Interviewer: The target is the plasmid conjugative transfer protein TraE from Gammaproteobacteria, possibly just one domain of it: MVVSGACAQSRPGVRGMRESRYRSLLAETLWRRNLWMAVALAMAVSNMGLAYWVINTDVREKTIVIPPVFEKTFWVHGDEVSPEYLEQMAVFFASLALTYNPDNIDHQVGLFLRYADSKSYGALAAKLQGDAQKIKRNRLSSVFYPQEIRLKGQQAALTGQLTTLVGNKQTEQRQARFLIRFVYRDGRLFVSKFTEVQDSANPFATDGDTAEPES

The starting binder is a nanobody: AVQLQASGGGFVQPGGSLRLSCAASGFTFSGYIMGWFRQAPGKEREFVSAISLAGLLPYYADSVKGRFTISRDNSKNTVYLQMNSLRAEDTATYYCARGKYSDSAYFYLPERYGVWGQGTQVTVSS

Backbone model:
Amino acid sequence: MVVSGACAQSRPGVRGMRESRYRSLLAETLWRRNLWMAVALAMAVSNMGLAYWVINTDVREKTIVIPPVFEKTFWVHGDEVSPEYLEQMAVFFASLALTYNPDNIDHQVGLFLRYADSKSYGALAAKLQGDAQKIKRNRLSSVFYPQEIRLKGQQAALTGQLTTLVGNKQTEQRQARFLIRFVYRDGRLFVSKFTEVQDSANPFATDGDTAEPES
Amino acid sequence: AVQLQASGGGFVQPGGSLRLSCAASGFTFSGYIMGWFRQAPGKEREFVSAISLAGLLPYYADSVKGRFTISRDNSKNTVYLQMNSLRAEDTATYYCARGKYSDSAYFYLPERYGVWGQGTQVTVSS
Repeated sequence: MVVSGACAQSRPGVRGMRESRYRSLLAETLWRRNLWMAVALAMAVSNMGLAYWVINTDVREKTIVIPPVFEKTFWVHGDEVSPEYLEQMAVFFASLALTYNPDNIDHQVGLFLRYADSKSYGALAAKLQGDAQKIKRNRLSSVFYPQEIRLKGQQAALTGQLTTLVGNKQTEQRQARFLIRFVYRDGRLFVSKFTEVQDSANPFATDGDTAEPES
Repeated sequence: AVQLQASGGGFVQPGGSLRLSCAASGFTFSGYIMGWFRQAPGKEREFVSAISLAGLLPYYADSVKGRFTISRDNSKNTVYLQMNSLRAEDTATYYCARGKYSDSAYFYLPERYGVWGQGTQVTVSS
């Protein structure tokens, strides 16, 4: 049998012979340290809570909605939007819904529906997409020329000339009035209602109240 | 203090042109409909023109349609009335007025306007 002359290994015993301190009373003082760490953790959680509160406070920045057609900056405060902005958006939405031809109606409907309020979206989408199919099938075109706007709260009534064509032939030209109701939510303006109204004296229908001049 | 300062009136021959200006101060100009009215001696104040908040929708009395053009510059807090093809019957004191934005159906009634300028005289005579 081959006997290998293994050298005795006496290495680490010298370092291992150092006096090792037990986890003596340091483990028990760790309990007092753990209490102090619990206090520090409570302070850290409190600071994170304060930081969260500060972040939420900073998120209350004013939201400025830039209209797609006009360059002016408008104010928004709470659930109200400046009436100047409502006028511009009302004219814009009327152009989307009332000025079309068979080639662009899907685009017009798509843009309009991006602004539909969530509660009204399903009904508006069904109506507008159904109308779009009729428009394409019957080769309908329409042009709306706004002539008057009335604003009440977050509502607008547009009156103007509506011209309707089938193919290239004009079939109707009449005065028409449309009511648009707006809802401002989550930094955006939405349409909750867009309908033709017949009563020019009280287009807002909700209270019979007409706006009065400032006295 | 809320103020409307009308200017640009004067003497002009029939067929001539004038441009009236109304500078506004002391309020948020873009929040209001602005109107022009006129009053000849011994007559009631008559609606001339009005303009919507953003300036997109002008309104005119039938007697001035096609001759007068209303505009506004919300950055300068000023409303303008360009008067072309002036006639002798256009001779009057012209007033600018501020009305509420909430229902333009009343834009032709002077009692619906809460703030008035001092007026500027326009005289059309040969």

Which part of TraE is the site?

Designer: Numbering each chain sequentially, it includes the target's helical residues P83, E84, E87, Q88 and V91, the strand from P146 to L151, and loop residues such as E212 to S215. All structures and binding changes here are computed predictions, not observations.

Interviewer: The first step swaps G to V at position 55, in the binder's CDR2 loop. Is the variant predicted to bind less well?

Designer: The starting design has no reliable placement on TraE, so the glycine's contacts are unknown. Yes, predicted binding is weaker. The variant cannot be placed either. Valine may restrict a turn that glycine allows, but that is conjecture.

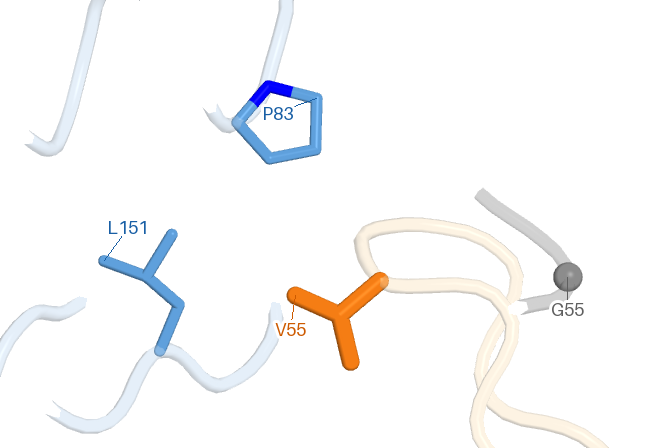
G to V at position 55 is shown with target P83 and L151, with the old residue gray, the new one orange and the target's residues blue. Each close-up shows one of several predicted models, with close polar atoms joined by dashes; some don't hold up in repeat predictions, and the text doesn't count them.

Interviewer: In CDR3, are D to W at position 103 and S to F at position 104 together predicted to be an improvement?

Designer: Neither original residue has a known partner. No, the prediction is a step backward. The aromatic rings add nonpolar surface but bring no dependable contacts, and their effects cannot be separated.

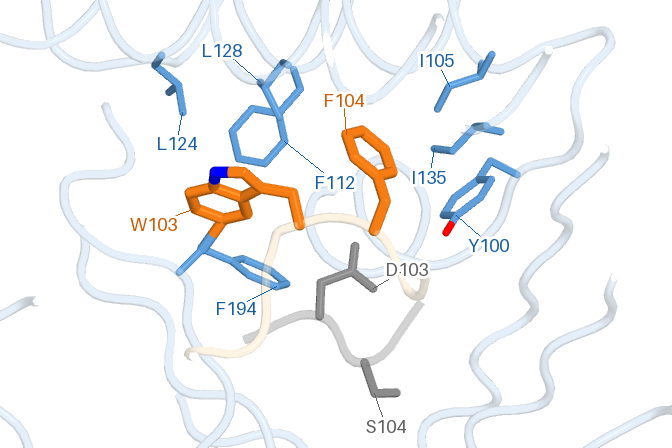
D to W at position 103 and S to F at position 104 are shown with target residues including Y100, F112 and F194.

Interviewer: Weaker or stronger: S to V at position 52, in CDR2?

Designer: The serine's contacts are undefined at this stage. Weaker, as modelled. Valine has no hydroxyl for hydrogen bonding, which might matter, though the docking remains uncertain.

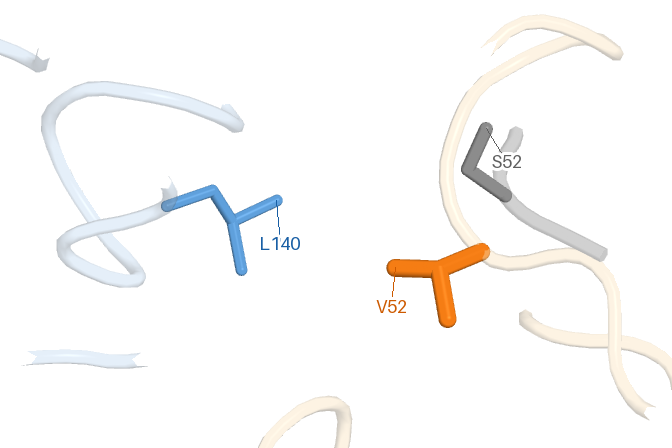
S to V at position 52 is shown with target L140.

Interviewer: Give me a verdict on A to D at position 54, also in CDR2.

Designer: The alanine has no assignable neighbours yet. The predicted result: decline. Aspartate adds a negative charge, but I cannot say what it faces.

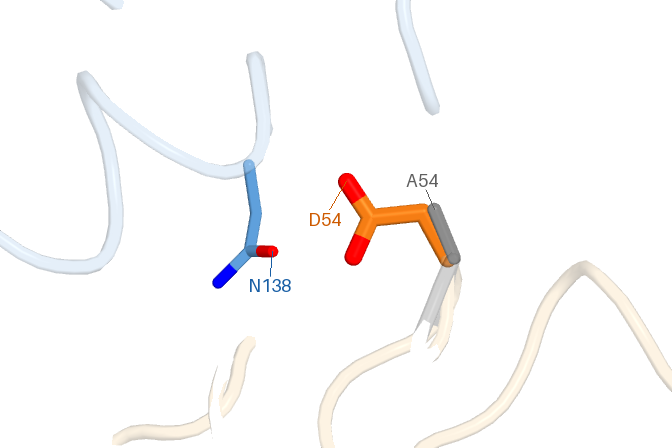
A to D at position 54 is shown with target N138.

Interviewer: Is binding preserved, improved or reduced after S to Q at position 104 and R to L at position 112, both in CDR3?

Designer: What the old pair touches is unclear. Predicted binding is reduced. One side chain lengthens and the other loses its charge, with no trustworthy contacts to explain the result.

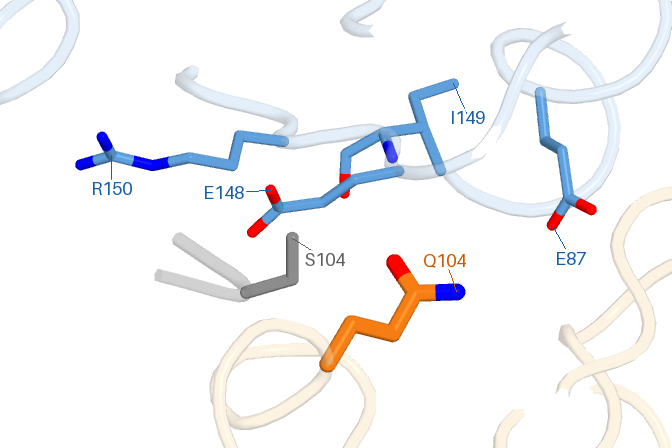
S to Q at position 104 is shown with target E87, E148, I149 and R150.

Interviewer: How would A to V at position 105, in CDR3, change engagement with the target?

Designer: This alanine's surroundings are unresolved too. The swap weakens modelled engagement. Valine adds branched bulk, but its placement is too doubtful to show a cause.

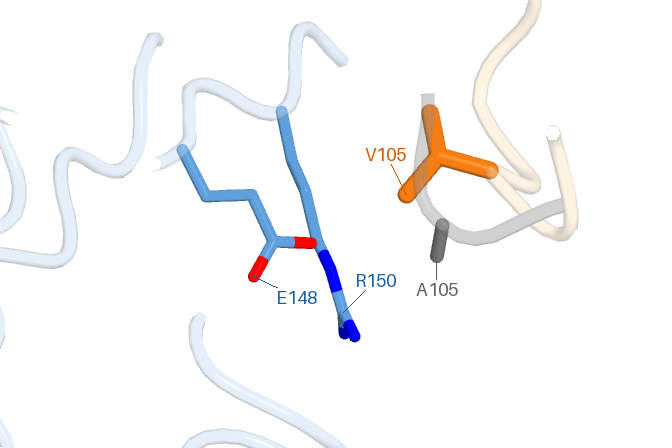
A to V at position 105 is shown with target E148 and R150.

Interviewer: Is the variant with S to E at position 30, in CDR1, expected to bind less well?

Designer: The serine has no established partner so far. Yes, it is predicted to bind less well. Glutamate is longer and acidic, which could be awkward near the target's acidic helix, but no firm contact supports that.

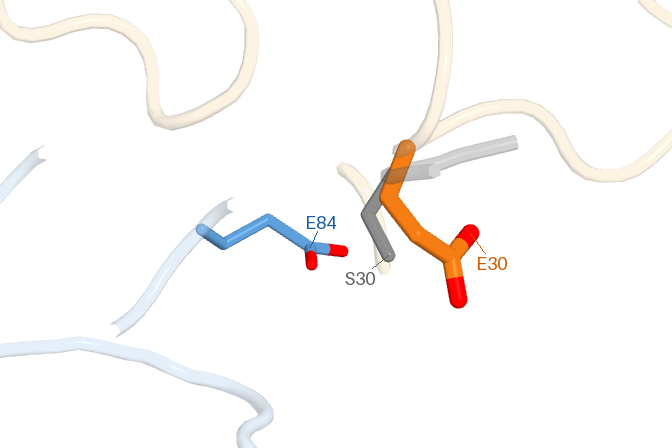
S to E at position 30 is shown with target E84.

Interviewer: Does A to Y at position 54 in CDR2, with D to V at position 103 in CDR3, improve on the running best?

Designer: Neither old residue can be located against TraE. No, it is a predicted setback. A small side chain becomes a large ring and an acid disappears, and the unsettled complex cannot tell us which matters.

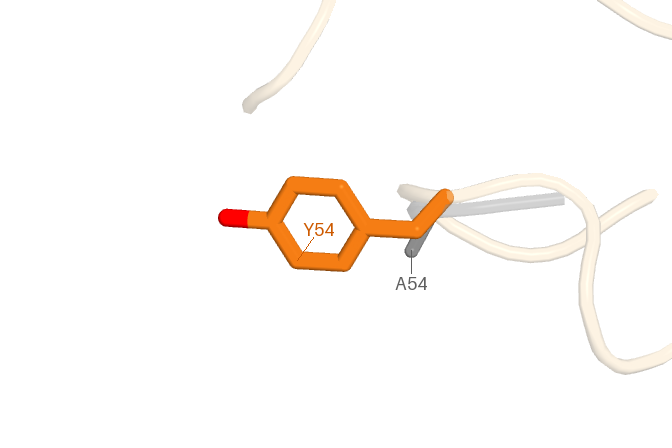
A to Y at position 54 is shown with no target residue close enough to draw.

Interviewer: Weaker or stronger: S to R at position 30 in CDR1, plus L to N at position 56 in CDR2?

Designer: Again, the original contacts are unknown. Weaker, by prediction. The pair adds a long cation and trades a greasy side chain for a polar one, without yielding an interface I can interpret.

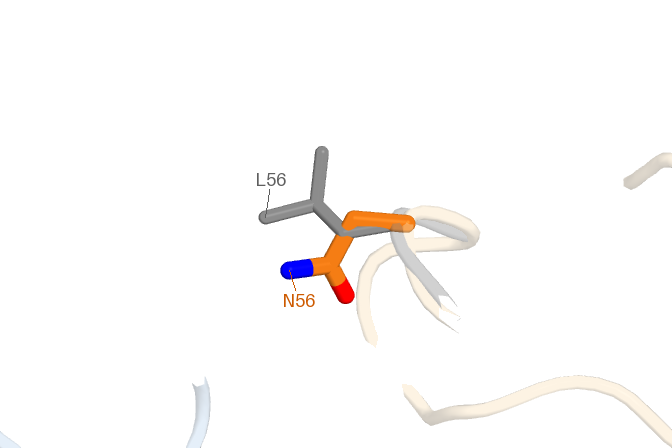
L to N at position 56 is shown with no target residue within drawing distance.

Interviewer: A verdict on Y to W at position 106 with R to Y at position 112, in CDR3?

Designer: Both start without defined partners. The computed answer: decline. The new rings have no credible placement, so the reason stays open. The starting design remains the running best.

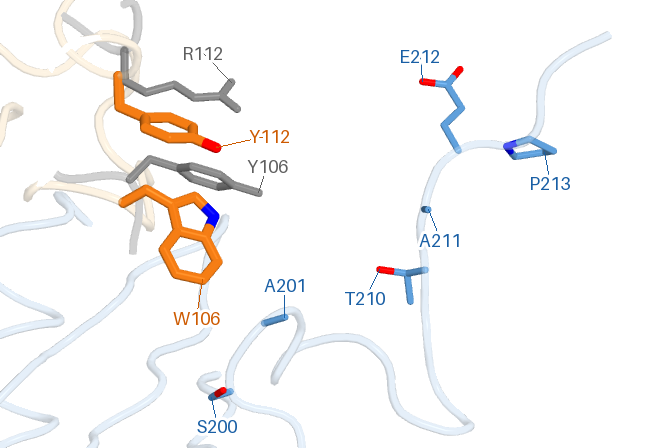
Y to W at position 106 and R to Y at position 112 are shown with target S200, A201 and T210 to P213.

Interviewer: Is binding preserved, improved or reduced following L to R at position 109, in CDR3?

Designer: The leucine's contacts cannot be assigned. Predicted binding is improved, and this becomes the running best. The arginine makes no consistent contact with TraE, so contacts do not explain the gain. Perhaps a charged residue suits an exposed position better than leucine.

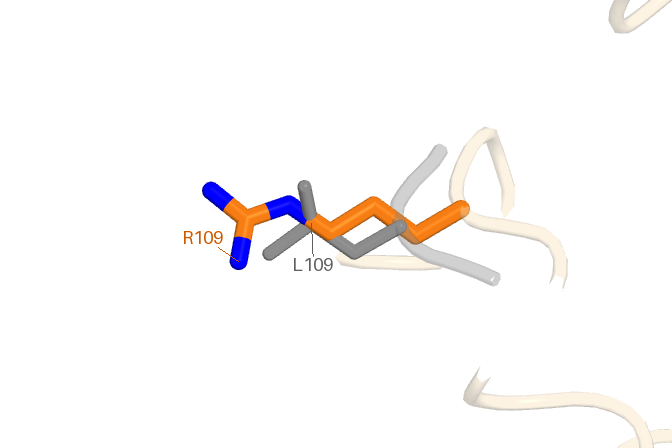
L to R at position 109 is shown with no target residue near enough to draw.

Interviewer: Keeping that, how would S to P at position 102 and A to R at position 105, in CDR3, change engagement?

Designer: Binder S102 grazes target L151, and binder A105 rests against target R150. The pair strengthens predicted engagement, and both swaps are kept.

The proline still only brushes L151. The arginine lies against target E148 and R150, where the acid may offset the repulsion between the two arginines. Elsewhere, binder D103 now packs against target R150 and forms a salt bridge with it, binder Y59 hydrogen bonds to the backbone of target Q147, and binder Y101 loses its packing with target P83 and L151. Proline may stiffen the loop while arginine broadens the contact, but neither can be credited alone.

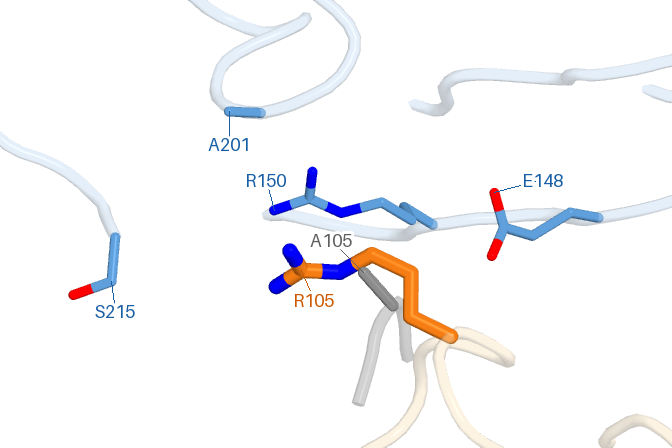
A to R at position 105 is shown with target E148, R150, A201 and S215.

Interviewer: Is the variant with S to T at position 104, in CDR3, predicted to bind less well than the running best?

Designer: The serine hydrogen bonds to the backbone of target I149 through both its own backbone and its side chain. No, it is expected to bind better, and the swap stays. Threonine retains those bonds, although the salt bridge from binder D103 to target R150 drops out. The contacts alone do not explain the gain. Threonine's branching favors an extended backbone and may steady the pairing. It also keeps the short hydroxyl that phenylalanine and glutamine lack, though those come in paired swaps on the starting design.

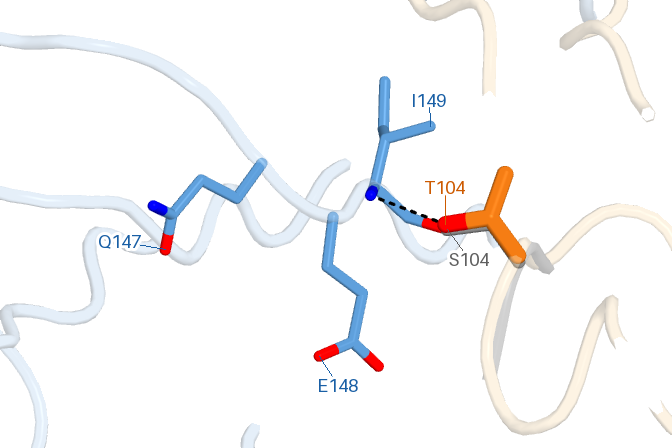
S to T at position 104 is shown with target Q147, E148 and I149.

Interviewer: Is S to G at position 30, in CDR1, predicted to improve on the running best?

Designer: The serine now sits against target E84 and hydrogen bonds to it. Yes, a predicted improvement, and it is carried forward. Glycine gives up that bond and hardly reaches E84. However, binder P102 gains a backbone-to-backbone hydrogen bond with target L151, and binder R112 gains a bond to the backbone of target P213. Removing the side chain may let the nanobody settle better elsewhere.

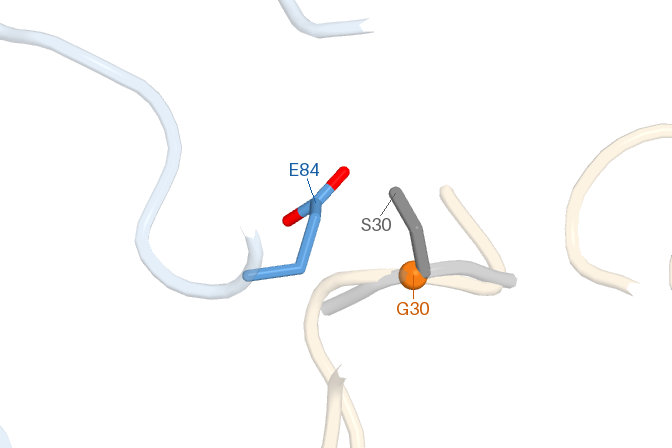
S to G at position 30 is shown with target E84.

Interviewer: Weaker or stronger: G to N at position 30?

Designer: The glycine only skims target E84. Weaker, as modelled, so glycine stays. Asparagine packs against target T73 and E84, hydrogen bonding to E84 and to the backbone of T73, so added local contact is no guarantee. A side chain here may hinder the overall fit, which is also consistent with the serine, glutamate and paired arginine results.

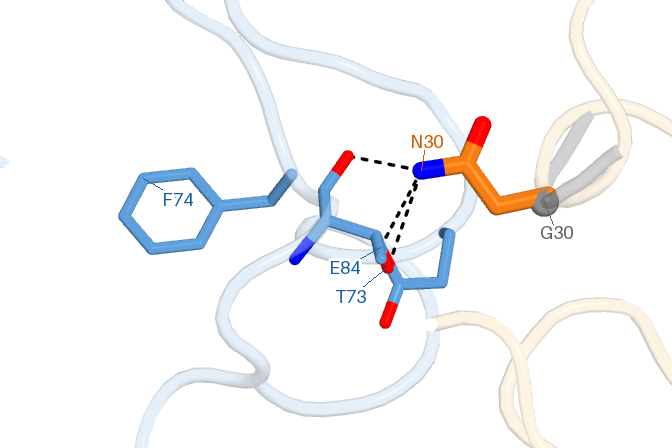
G to N at position 30 is shown with target T73, F74 and E84.

Interviewer: Which design is best overall?

Designer: The one carrying G30, P102, T104, R105 and R109. It is predicted to be far better than the start, with a confidently modelled interface: AVQLQASGGGFVQPGGSLRLSCAASGFTFGGYIMGWFRQAPGKEREFVSAISLAGLLPYYADSVKGRFTISRDNSKNTVYLQMNSLRAEDTATYYCARGKYPDTRYFYRPERYGVWGQGTQVTVSS

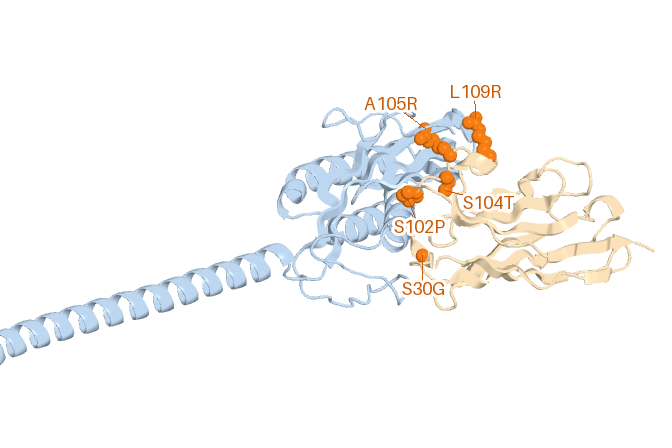
The whole final complex shows the target in pale blue and the binder in pale orange, with side chains that differ from the start as orange spheres.

Interviewer: What does this target want from a binder?

Designer: The predictions favor a grip spanning helix, strand and loop. At the helix, target E87 takes hydrogen bonds from the hydroxyl of binder S52 and the backbones of binder L53, A54 and L56. Those nonpolar residues cover target P83, E84, E87, Q88 and V91.

At the strand, they favor backbone pairing, with binder P102 opposite target L151 and a short, branched, hydroxyl-bearing T104 opposite target I149. Binder L57 and R105 add packing, and Y59 bonds to the backbone of target Q147. The acidic binder D103 shows its salt bridge to target R150 in the final model, though that contact comes and goes.

At the target's P213 to S215 loop, binder R109 and R112 hydrogen bond to the backbone in the final model, while binder Y106 and E111 pack alongside.

The predictions favor glycine at binder position 30, even over residues that make more contact. They disfavor valine at 52, 55 or 105 and aspartate at 54, as well as the paired swaps that add aromatic rings or remove L56, D103 or R112. Those warnings are less certain, because they come from designs with no settled position on TraE.